# An antibody Fv against a helix and sheet of acetolactate synthase

The binder covered a patch of acetolactate synthase from a Planctomycetota bacterium made of a helix, the loop after it and part of the neighbouring β-sheet. All structures and outcomes here were computational predictions, untested by experiment.

Target: MTMMHTITVVLDAQAATIQRLLGVVRRRGFELMRLDVSRTCSDGLFQARLRVRGSRRAETLIRQIANIVEVQQVALIQAASIRAA

Starting Fv: VH: QVQLVQSGGEVKKPGASVKVSCKASGYTSTHPYMSWVRQAPGQGLEWMGWINPHNGRTNYEQKFQGRVTMTTDTSTGTAYMELRSLTSDDTAVYYCARDYNPNPYIYNPNALGVWGQGTTVTVSS VL: DIQLTQSPDSLAVSLGERATINCKSSQSLFNSNIQKNLLAWYQQKPGQPPKLLIYWASNRASGVPDRFSGSGSGTDFTLTISSLQAEDVAVYYCQQQNLSSSTFGGGTKVDIK

Here is the predicted structure of the unmutated complex.
């Protein structure tokens, strides 16, 4: 079943960090639908919100994101089924 | 069945430094944070900071900023906390503690599910 | 800085009766990035390290008896022991934790009346 997932990620604001995050999304077979990234005040962190579409297990994606050394927090906050794409 | 085994108790003089070790035994899934918490005799718990062992990122409580250094040795699975410029107010039991992370969809520094046995540091003149 | 105020400081409860411990935070503990209240409860007996009871305000940790429950959201949180047993004599602490800081409450000593 194809699902739309909303994932939040907090990660170090360093070069290539966003690229590493997106690489994991692609490698796990998810299609990126939306990416919002902001850098709030002084803490040296990106706040990222991803909307991704896929039929693979989201817990595996979340675990792979969590294994990125620059990632400090990741959560699946919303999942919704969509009609077979 | 992760256990955290800490180094033995120490007696120090004011002005000295102490370095406490905390070794994880038994394997679990990736768990990015190790916290250090202390407890003075007859007092409550005081959080000192955490370290992410994968990237070395630390976050120290403001009270300890400049006096504490937390490190890890990933080859041995050992975390270290060094506290410098000791005073008698630093007499306490020092604990390492590891995140409890039961939800496969959420990874965050969180509640402390596994604690070391504690290391008593006594600072006396 | 987030401050946690526990009440009462000490509590005496008859065996089998309900014990209620409160924790109030100076700021909301709801984290919108993970959609959880980042509040935990611990039990500590003399000479032992703390033991995790409750995480995310209301979830029991593995191996914790059903008589322990947590409730509340935002700034006001409660730990309830529905039927106090002899082994529940301990000091109880609430804790908030996020990426930038963590704070413990001052503790509540629970004794048998």
């Amino acid at each position: 079943m194809t699902m739309m997932h909303t994932i939040t990620v907090v990660l170090d604001a360093q070069a290539a960090t966003i690229q590493r995050l997106l690489g994991v999304v692609r490698r796990r077979g998810f299609e990126l639908m939306r990416l919002d990234v902001s850098r709030t005040c002084s803490d040296g962190l990106f706040q990222a919100r991803l909307r991704v579409r896929g039929s693979r297990r989201a817990e595996t994606l979340i675990r792979q994101i969590a294994n990125i050394v620059e990632v400090q927090q990741v959560a699946l906050i919303q999942a919704a089924s969509i009609r077979a794409a | 069945q992760v256990q955290l085994v800490q180094s033995g108790g120490e007696v120090k003089k004011p002005g000295a430094s102490v370095k406490v070790s905390c070794k994880a035994s038994g394997y679990t899934s990736t768990h990015p944070y190790m916290s250090w918490v202390r407890q003075a005799p007859g007092q409550g718990l005081e959080w000192m900071g955490w370290i992410n062992p994968h990237n070395g990122r630390t976050n120290y409580e403001q009270k300890f900023q400049g006096r504490v250094t937390m490190t890890t040795d990933t080859s041995t699975g050992t975390a270290y906390m060094e506290l410098r410029s000791l005073t008698s107010d630093d007499t306490a039991v020092y604990y390492c503690a590891r995140d409890y992370n039961p939800n496969p969809y959420i990874y965050n520094p969180n509640a402390l599910g596994v604690w070391g046995q504690g290391t008593t540091v006594t600072v006396s003149s | 800085d987030i401050q946690l105020t526990q009440s009462p400081d000490s509590l005496a409860v008859s065996l089998g009766e309900r014990a209620t411990i409160n924790c109030k935070s100076s700021q909301s503990l709801f984290n919108s990035n993970i959609q959880k209240n980042l509040l935990a409860w611990y039990q500590q007996k003399p000479g032992q390290p703390p033991k995790l009871l409750i995480y995310w305000a209301s979830n029991r940790a593995s191996g914790v008896p059903d008589r322990f429950s947590g409730s509340g959201s935002g700034t006001d949180f409660t730990l309830t022991i529905s039927s106090l047993q002899a082994e529940d004599v301990a000091v109880y602490y609430c804790q908030q934790q996020n990426l930038s800081s963590s704070t413990f409450g001052g503790g509540t000593k629970v004794d048998i009346k």

Numbering runs sequentially along each chain. Binder residues are labelled heavy-chain or light-chain, and unlabelled residues are the target's. Each variant was built on and compared with the working design, the best one up to that point.

## The helix end and adjoining strand

The first mutation was heavy-chain H54K, in CDR-H2, where the histidine had no steady target contact. Predicted binding was improved, and this became the working design. The lysine hydrogen-bonded to the backbone of A66 and I68. A helix end exposes carbonyl oxygens, which probably suited a long, positively charged side chain.

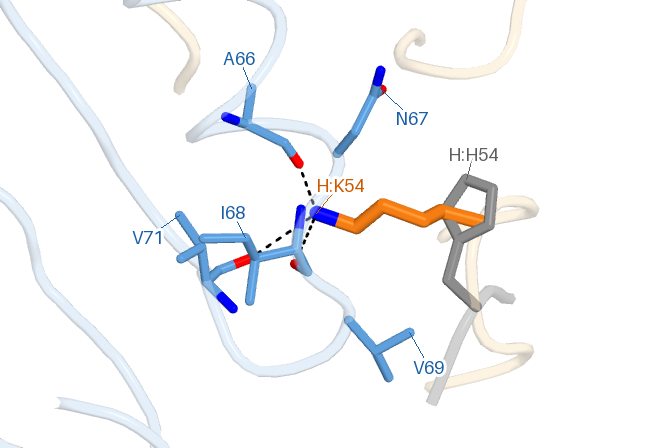
Heavy-chain H54K beside target A66, N67, I68, V69 and V71, with the old side chain gray, the new one orange and target residues blue. Here and below, any dashes link polar atoms that lie close in one sampled model; some don't hold up in repeat predictions, and the text doesn't count them.

Next came heavy-chain N108G + light-chain A61L. The CDR-H3 asparagine had hydrogen-bonded to and packed against Q73, while the alanine lay off the interface. The pair was expected to help and was kept. Glycine only grazed Q72 and Q73, the leucine made no steady contact, and light-chain L99 gained packing on Q73. Glycine may have relieved crowding, though neither mutation was tested alone.

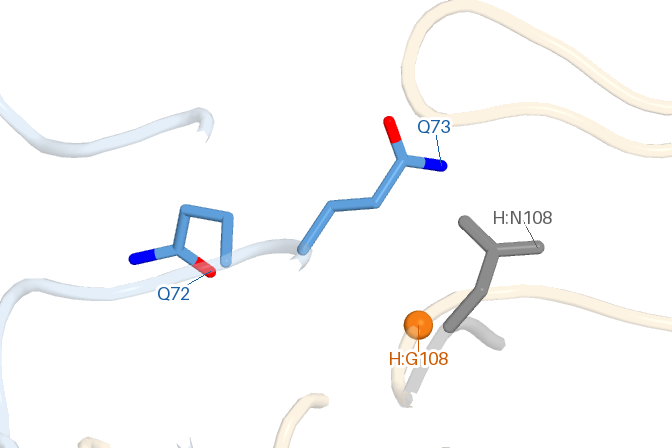
Heavy-chain N108G near target Q72 and Q73.

Heavy-chain Y33L + Y107D replaced two tyrosines. The first had hydrogen-bonded to the Q72 backbone; the second had lain against I62, R63, A66 and V74 while pairing with the V74 backbone. Computed binding fell sharply. Leucine lost touch with the target, and aspartate kept only the backbone pairing and A66 packing. A charge probably suited this largely nonpolar patch poorly, but either mutation could have been costly.

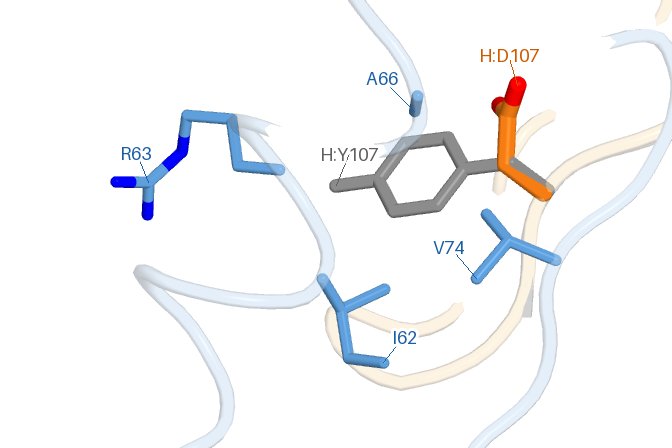
Heavy-chain Y107D with target I62, R63, A66 and V74.

Heavy-chain Y107L + G108S changed that same tyrosine and the glycine skimming Q72 and Q73. Predicted binding was greatly reduced. Leucine retained I62, A66 and V74 but missed R63, serine hydrogen-bonded to Q73, and heavy-chain Y105 lost its bond to E59. Reduced coverage, a less accommodating loop, or both may have been responsible.

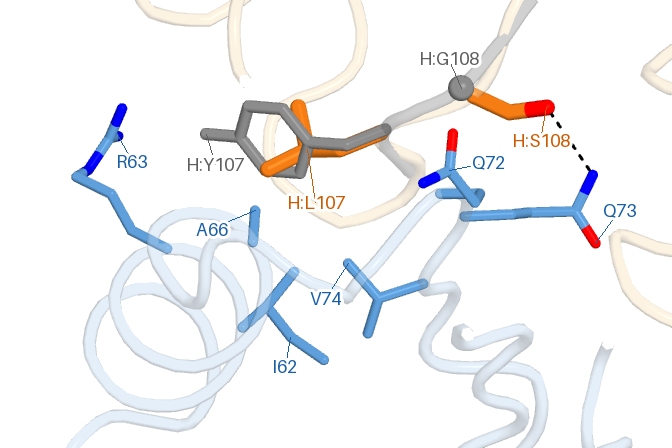
Heavy-chain Y107L + G108S with target I62, R63, A66, Q72, Q73 and V74.

Heavy-chain K54L replaced the lysine, which in this comparison only brushed N67. The change was expected to hurt badly. Leucine brushed N67 too, while packing on E59, A75 and I77 was lost elsewhere. The local contacts did not explain this, although leucine could not make the hydrogen bonds seen for lysine in other models.

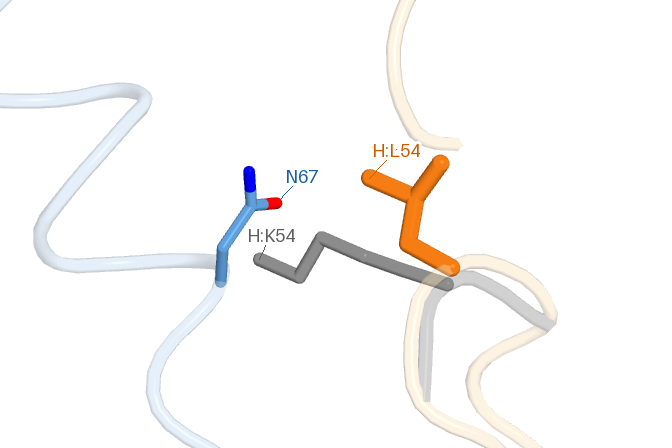
Heavy-chain K54L near target N67, with the old binder laid onto the new pose.

Heavy-chain G108K put a long side chain where glycine had scarcely met Q72 and Q73. Computed binding went down steeply. Lysine packed on Q73, but light-chain I34 lost its own contact there, and hydrogen bonds to E59 and T8 disappeared. This lone mutation suggested that bulk here disturbed the neighbouring loops.

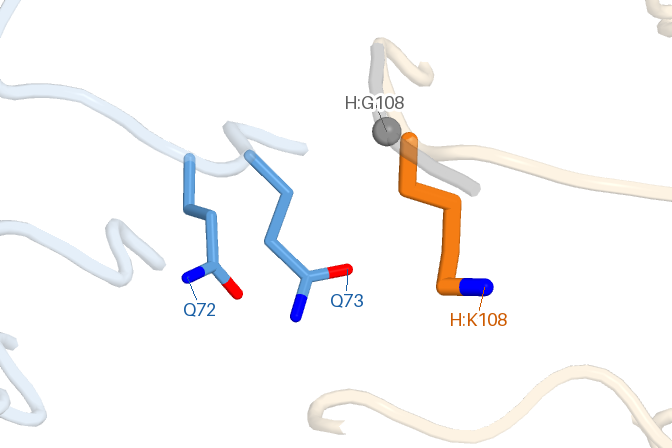
Heavy-chain G108K beside target Q72 and Q73.

## The sheet face and the helix flank

Heavy-chain R57H altered a CDR-H2 arginine that formed a salt bridge with D12 and rested on Q72. Predicted binding was essentially unchanged, and the arginine stayed. Histidine hardly reached either residue, so the salt bridge apparently contributed little, as is common for exposed ion pairs.

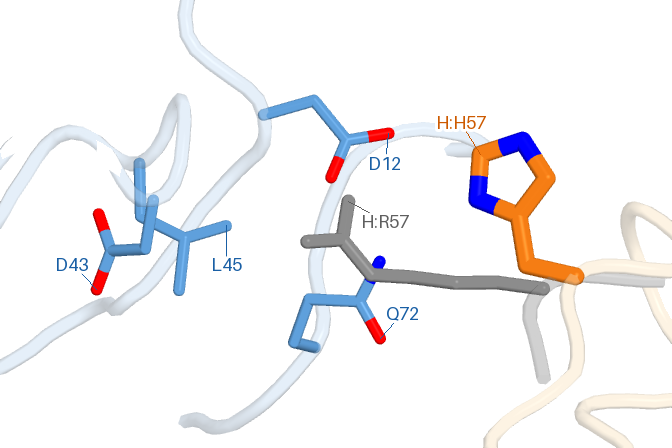
Heavy-chain R57H with target D12, D43, L45 and Q72.

The next variant combined heavy-chain N52L + N101R + Y105F with light-chain N31D. The tyrosine had hydrogen-bonded to E59, packed on E59 and L76, and paired with the L76 backbone. Of the asparagines, only the light-chain one touched the target, faintly, at Q73. The set was expected to enhance affinity and became the working design. Phenylalanine kept the packing and pairing and added A58, suggesting that the hydroxyl was dispensable. Leucine grazed V71 and Q72, aspartate grazed Q73, and arginine made no steady contact. No single mutation could be credited.

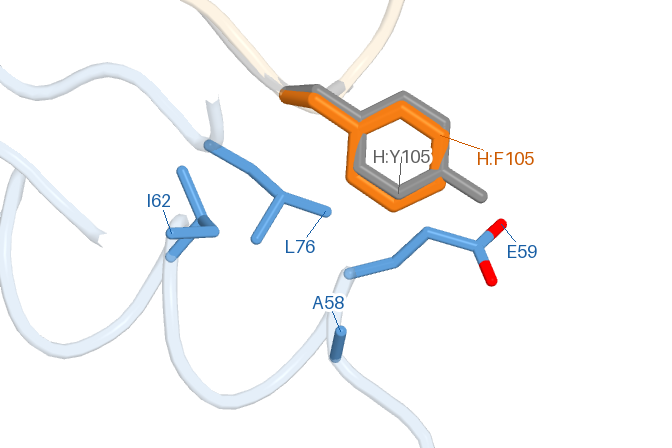
Heavy-chain Y105F with target A58, E59, I62 and L76.

Heavy-chain K54T + F105L came with light-chain F30L + N33L. The lysine had been bonding to the backbone of A66, I68 and V71, and the heavy-chain phenylalanine covered A58, E59 and L76. In the light chain, the asparagine bonded to T8 and Q47, and the phenylalanine had no steady contact. Predicted binding dropped far below that of the working design. Threonine lost the target altogether and light-chain L33 traded the Q47 bond for packing, whereas heavy-chain L105 kept the ring's partners. The missing hydrogen bonds were plausible causes.

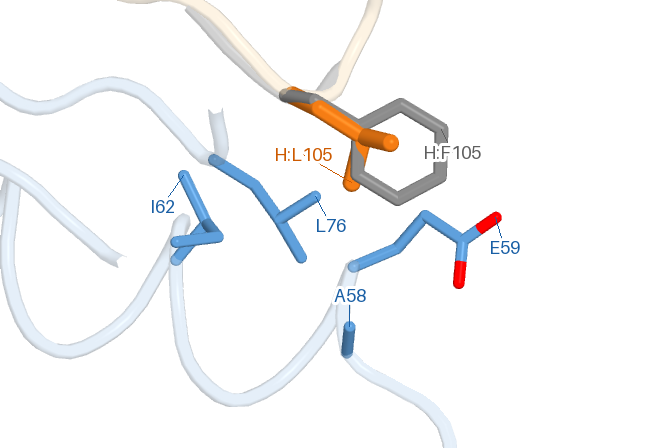
Heavy-chain F105L with target A58, E59, I62 and L76.

Heavy-chain Y107S removed the ring lying across I62, R63, A66 and V74. On its own, it was expected to reduce affinity severely. Serine preserved the V74 backbone pairing but none of the packing, implying that main-chain bonds were not enough here.

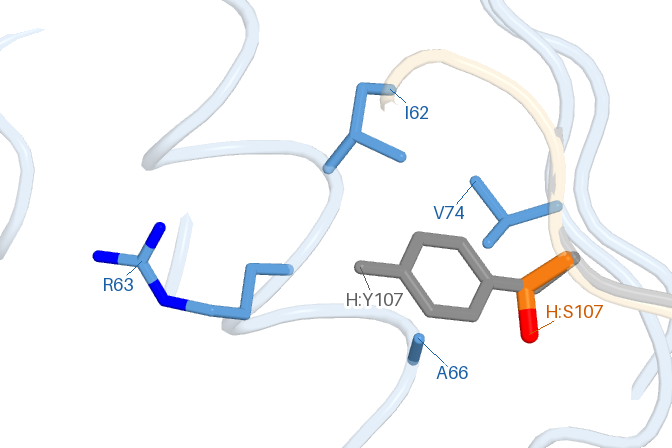
Heavy-chain Y107S with target I62, R63, A66 and V74.

Light-chain I34L swapped isomers at a CDR-L1 position resting on Q73. Computed binding stayed about level, and isoleucine was retained. Leucine made the same contact, so branching seemed to matter little.

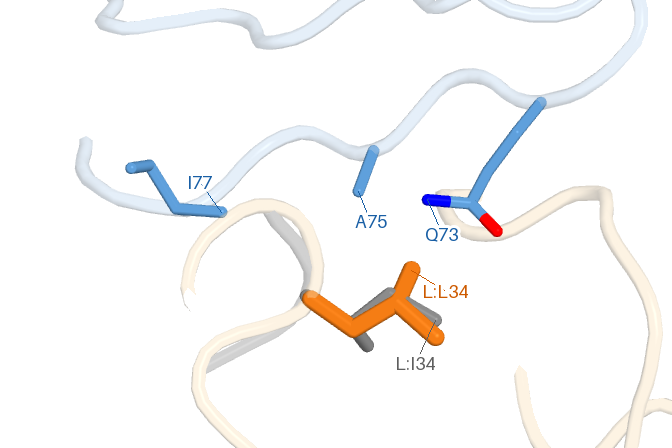
Light-chain I34L with target Q73, A75 and I77.

Heavy-chain H31T + N55T + R57M were joined by light-chain S32D. The histidine had packed on A66 and bonded to N67, the asparagine had bonded to the V69 backbone, the arginine had engaged D12 and Q72, and the serine had grazed R49. Predicted binding was much reduced. Heavy-chain T31 lost contact, T55 of that chain merely packed on V69, and methionine kept only Q72. The aspartate's new salt bridge with R49 did not compensate. Since histidine had been tolerated in place of the arginine, the losses near the helix end seemed likelier causes.

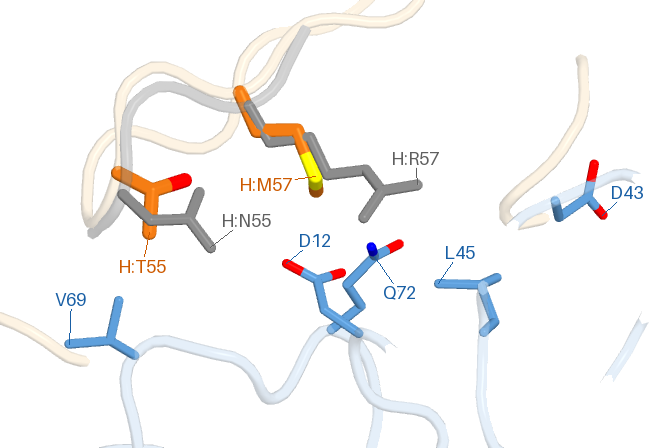
Heavy-chain R57M + N55T with target D12, D43, L45, V69 and Q72.

## CDR-H2 and CDR-H3 between helix and strand

Heavy-chain L52R + Y107F changed the leucine grazing V71 and Q72 and the tyrosine spanning I62, R63, A66 and V74. Computed binding went down. Phenylalanine kept all the tyrosine's partners. Arginine bonded to the backbone of A66, V69 and V71, while heavy-chain K54 shifted from A66 to N67 and heavy-chain H31 lost its contacts. The arginine may have competed with the lysine, though a cost from the missing hydroxyl could not be excluded.

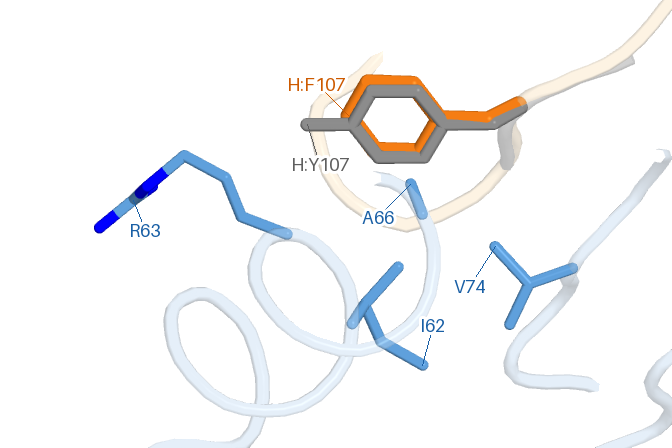
Heavy-chain Y107F with target I62, R63, A66 and V74.

Heavy-chain K54W + R57T + Y107I + G108S replaced the lysine at the helix end, the arginine on D12, the tyrosine on the helix flank and the glycine by Q73. The combination was expected to hurt considerably. Tryptophan packed on V69 without hydrogen bonds, threonine left D12, isoleucine missed R63, and serine bonded to Q73. Several of these echoed earlier setbacks, so the cost may have been shared.

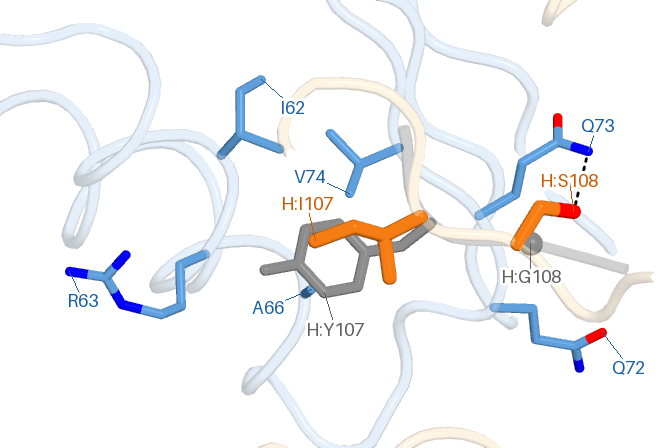
Heavy-chain Y107I + G108S with target I62, R63, A66, Q72, Q73 and V74.

Heavy-chain P104W + F105K + G108L were combined with light-chain D31Q. Proline had rested on E59 and phenylalanine on A58, E59 and L76, while glycine and aspartate had skimmed Q73. Predicted binding declined steeply. Tryptophan spread over A58, E59, I62 and L76, lysine kept only L76, and glutamine still grazed Q73. Leucine packed on Q73 and light-chain I34 lost that contact, as with heavy-chain G108K, again suggesting crowding.

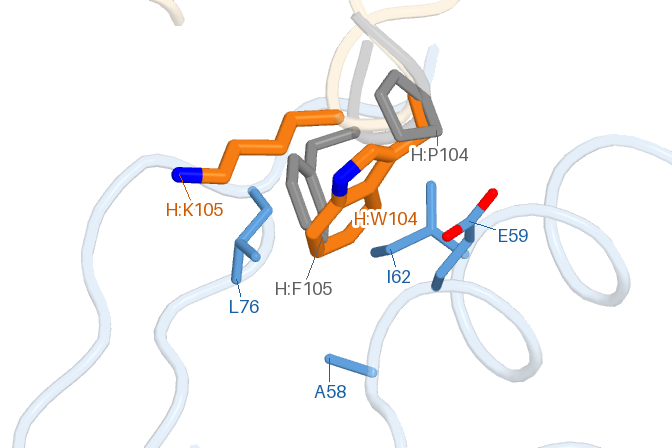
Heavy-chain F105K + P104W with target A58, E59, I62 and L76.

Heavy-chain L52D + I106V + Y107H + G108D altered the leucine near V71, the isoleucine on A75, the tyrosine against the helix and the glycine beside Q73. This variant was expected to reduce affinity greatly. Valine still packed on A75, but histidine lost I62 and R63. Heavy-chain D52 made no steady contact, heavy-chain D108 pressed on Q73, and bonds to A66 and N67 vanished. The smaller polar ring and added negative charge may both have contributed.

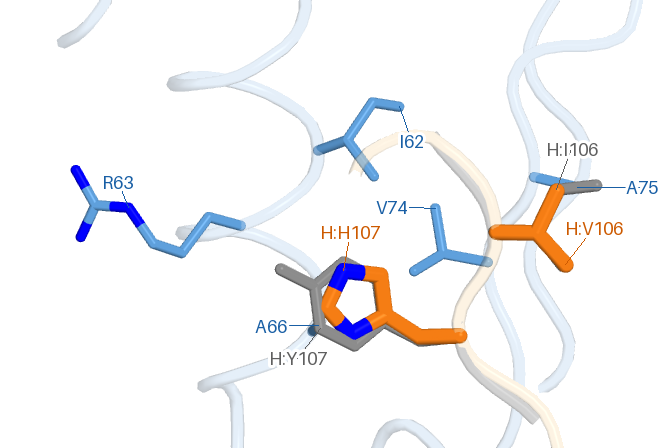
Heavy-chain Y107H + I106V with target I62, R63, A66, V74 and A75.

## The interface as a whole

The best design carried heavy-chain N52L + H54K + N101R + Y105F + N108G and light-chain N31D + A61L. Its interface was modelled with confidence, and predicted binding was far better than at the start.

Final Fv: VH: QVQLVQSGGEVKKPGASVKVSCKASGYTSTHPYMSWVRQAPGQGLEWMGWILPKNGRTNYEQKFQGRVTMTTDTSTGTAYMELRSLTSDDTAVYYCARDYRPNPFIYGPNALGVWGQGTTVTVSS VL: DIQLTQSPDSLAVSLGERATINCKSSQSLFDSNIQKNLLAWYQQKPGQPPKLLIYWASNRLSGVPDRFSGSGSGTDFTLTISSLQAEDVAVYYCQQQNLSSSTFGGGTKVDIK

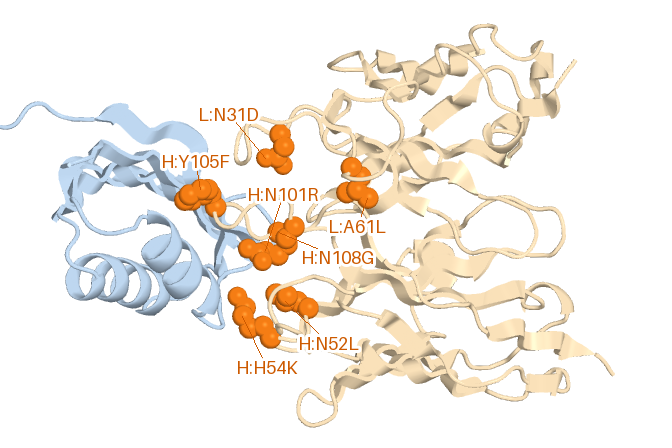
The final complex, with the target pale blue, the binder pale orange and side chains that differ from the start as orange spheres.

The predictions favored a CDR-H3 that paired with the backbone of V74 and L76 while laying aromatic rings against the helix: tyrosine at heavy-chain 107, and phenylalanine or tyrosine at heavy-chain 105. They also favored lysine at heavy-chain 54 for the carbonyls around the helix end, and glycine at heavy-chain 108. Heavy-chain H31, Y33 and N55 and light-chain N33 supplied hydrogen bonds that seemed worth keeping, though none was tested alone. Heavy-chain 57 and light-chain 34 tolerated modest changes.

The changes to avoid, by these predictions, were shrinking heavy-chain Y107, replacing heavy-chain K54 with an uncharged residue, adding bulk at heavy-chain 108 and, less certainly, placing a second cation at heavy-chain 52.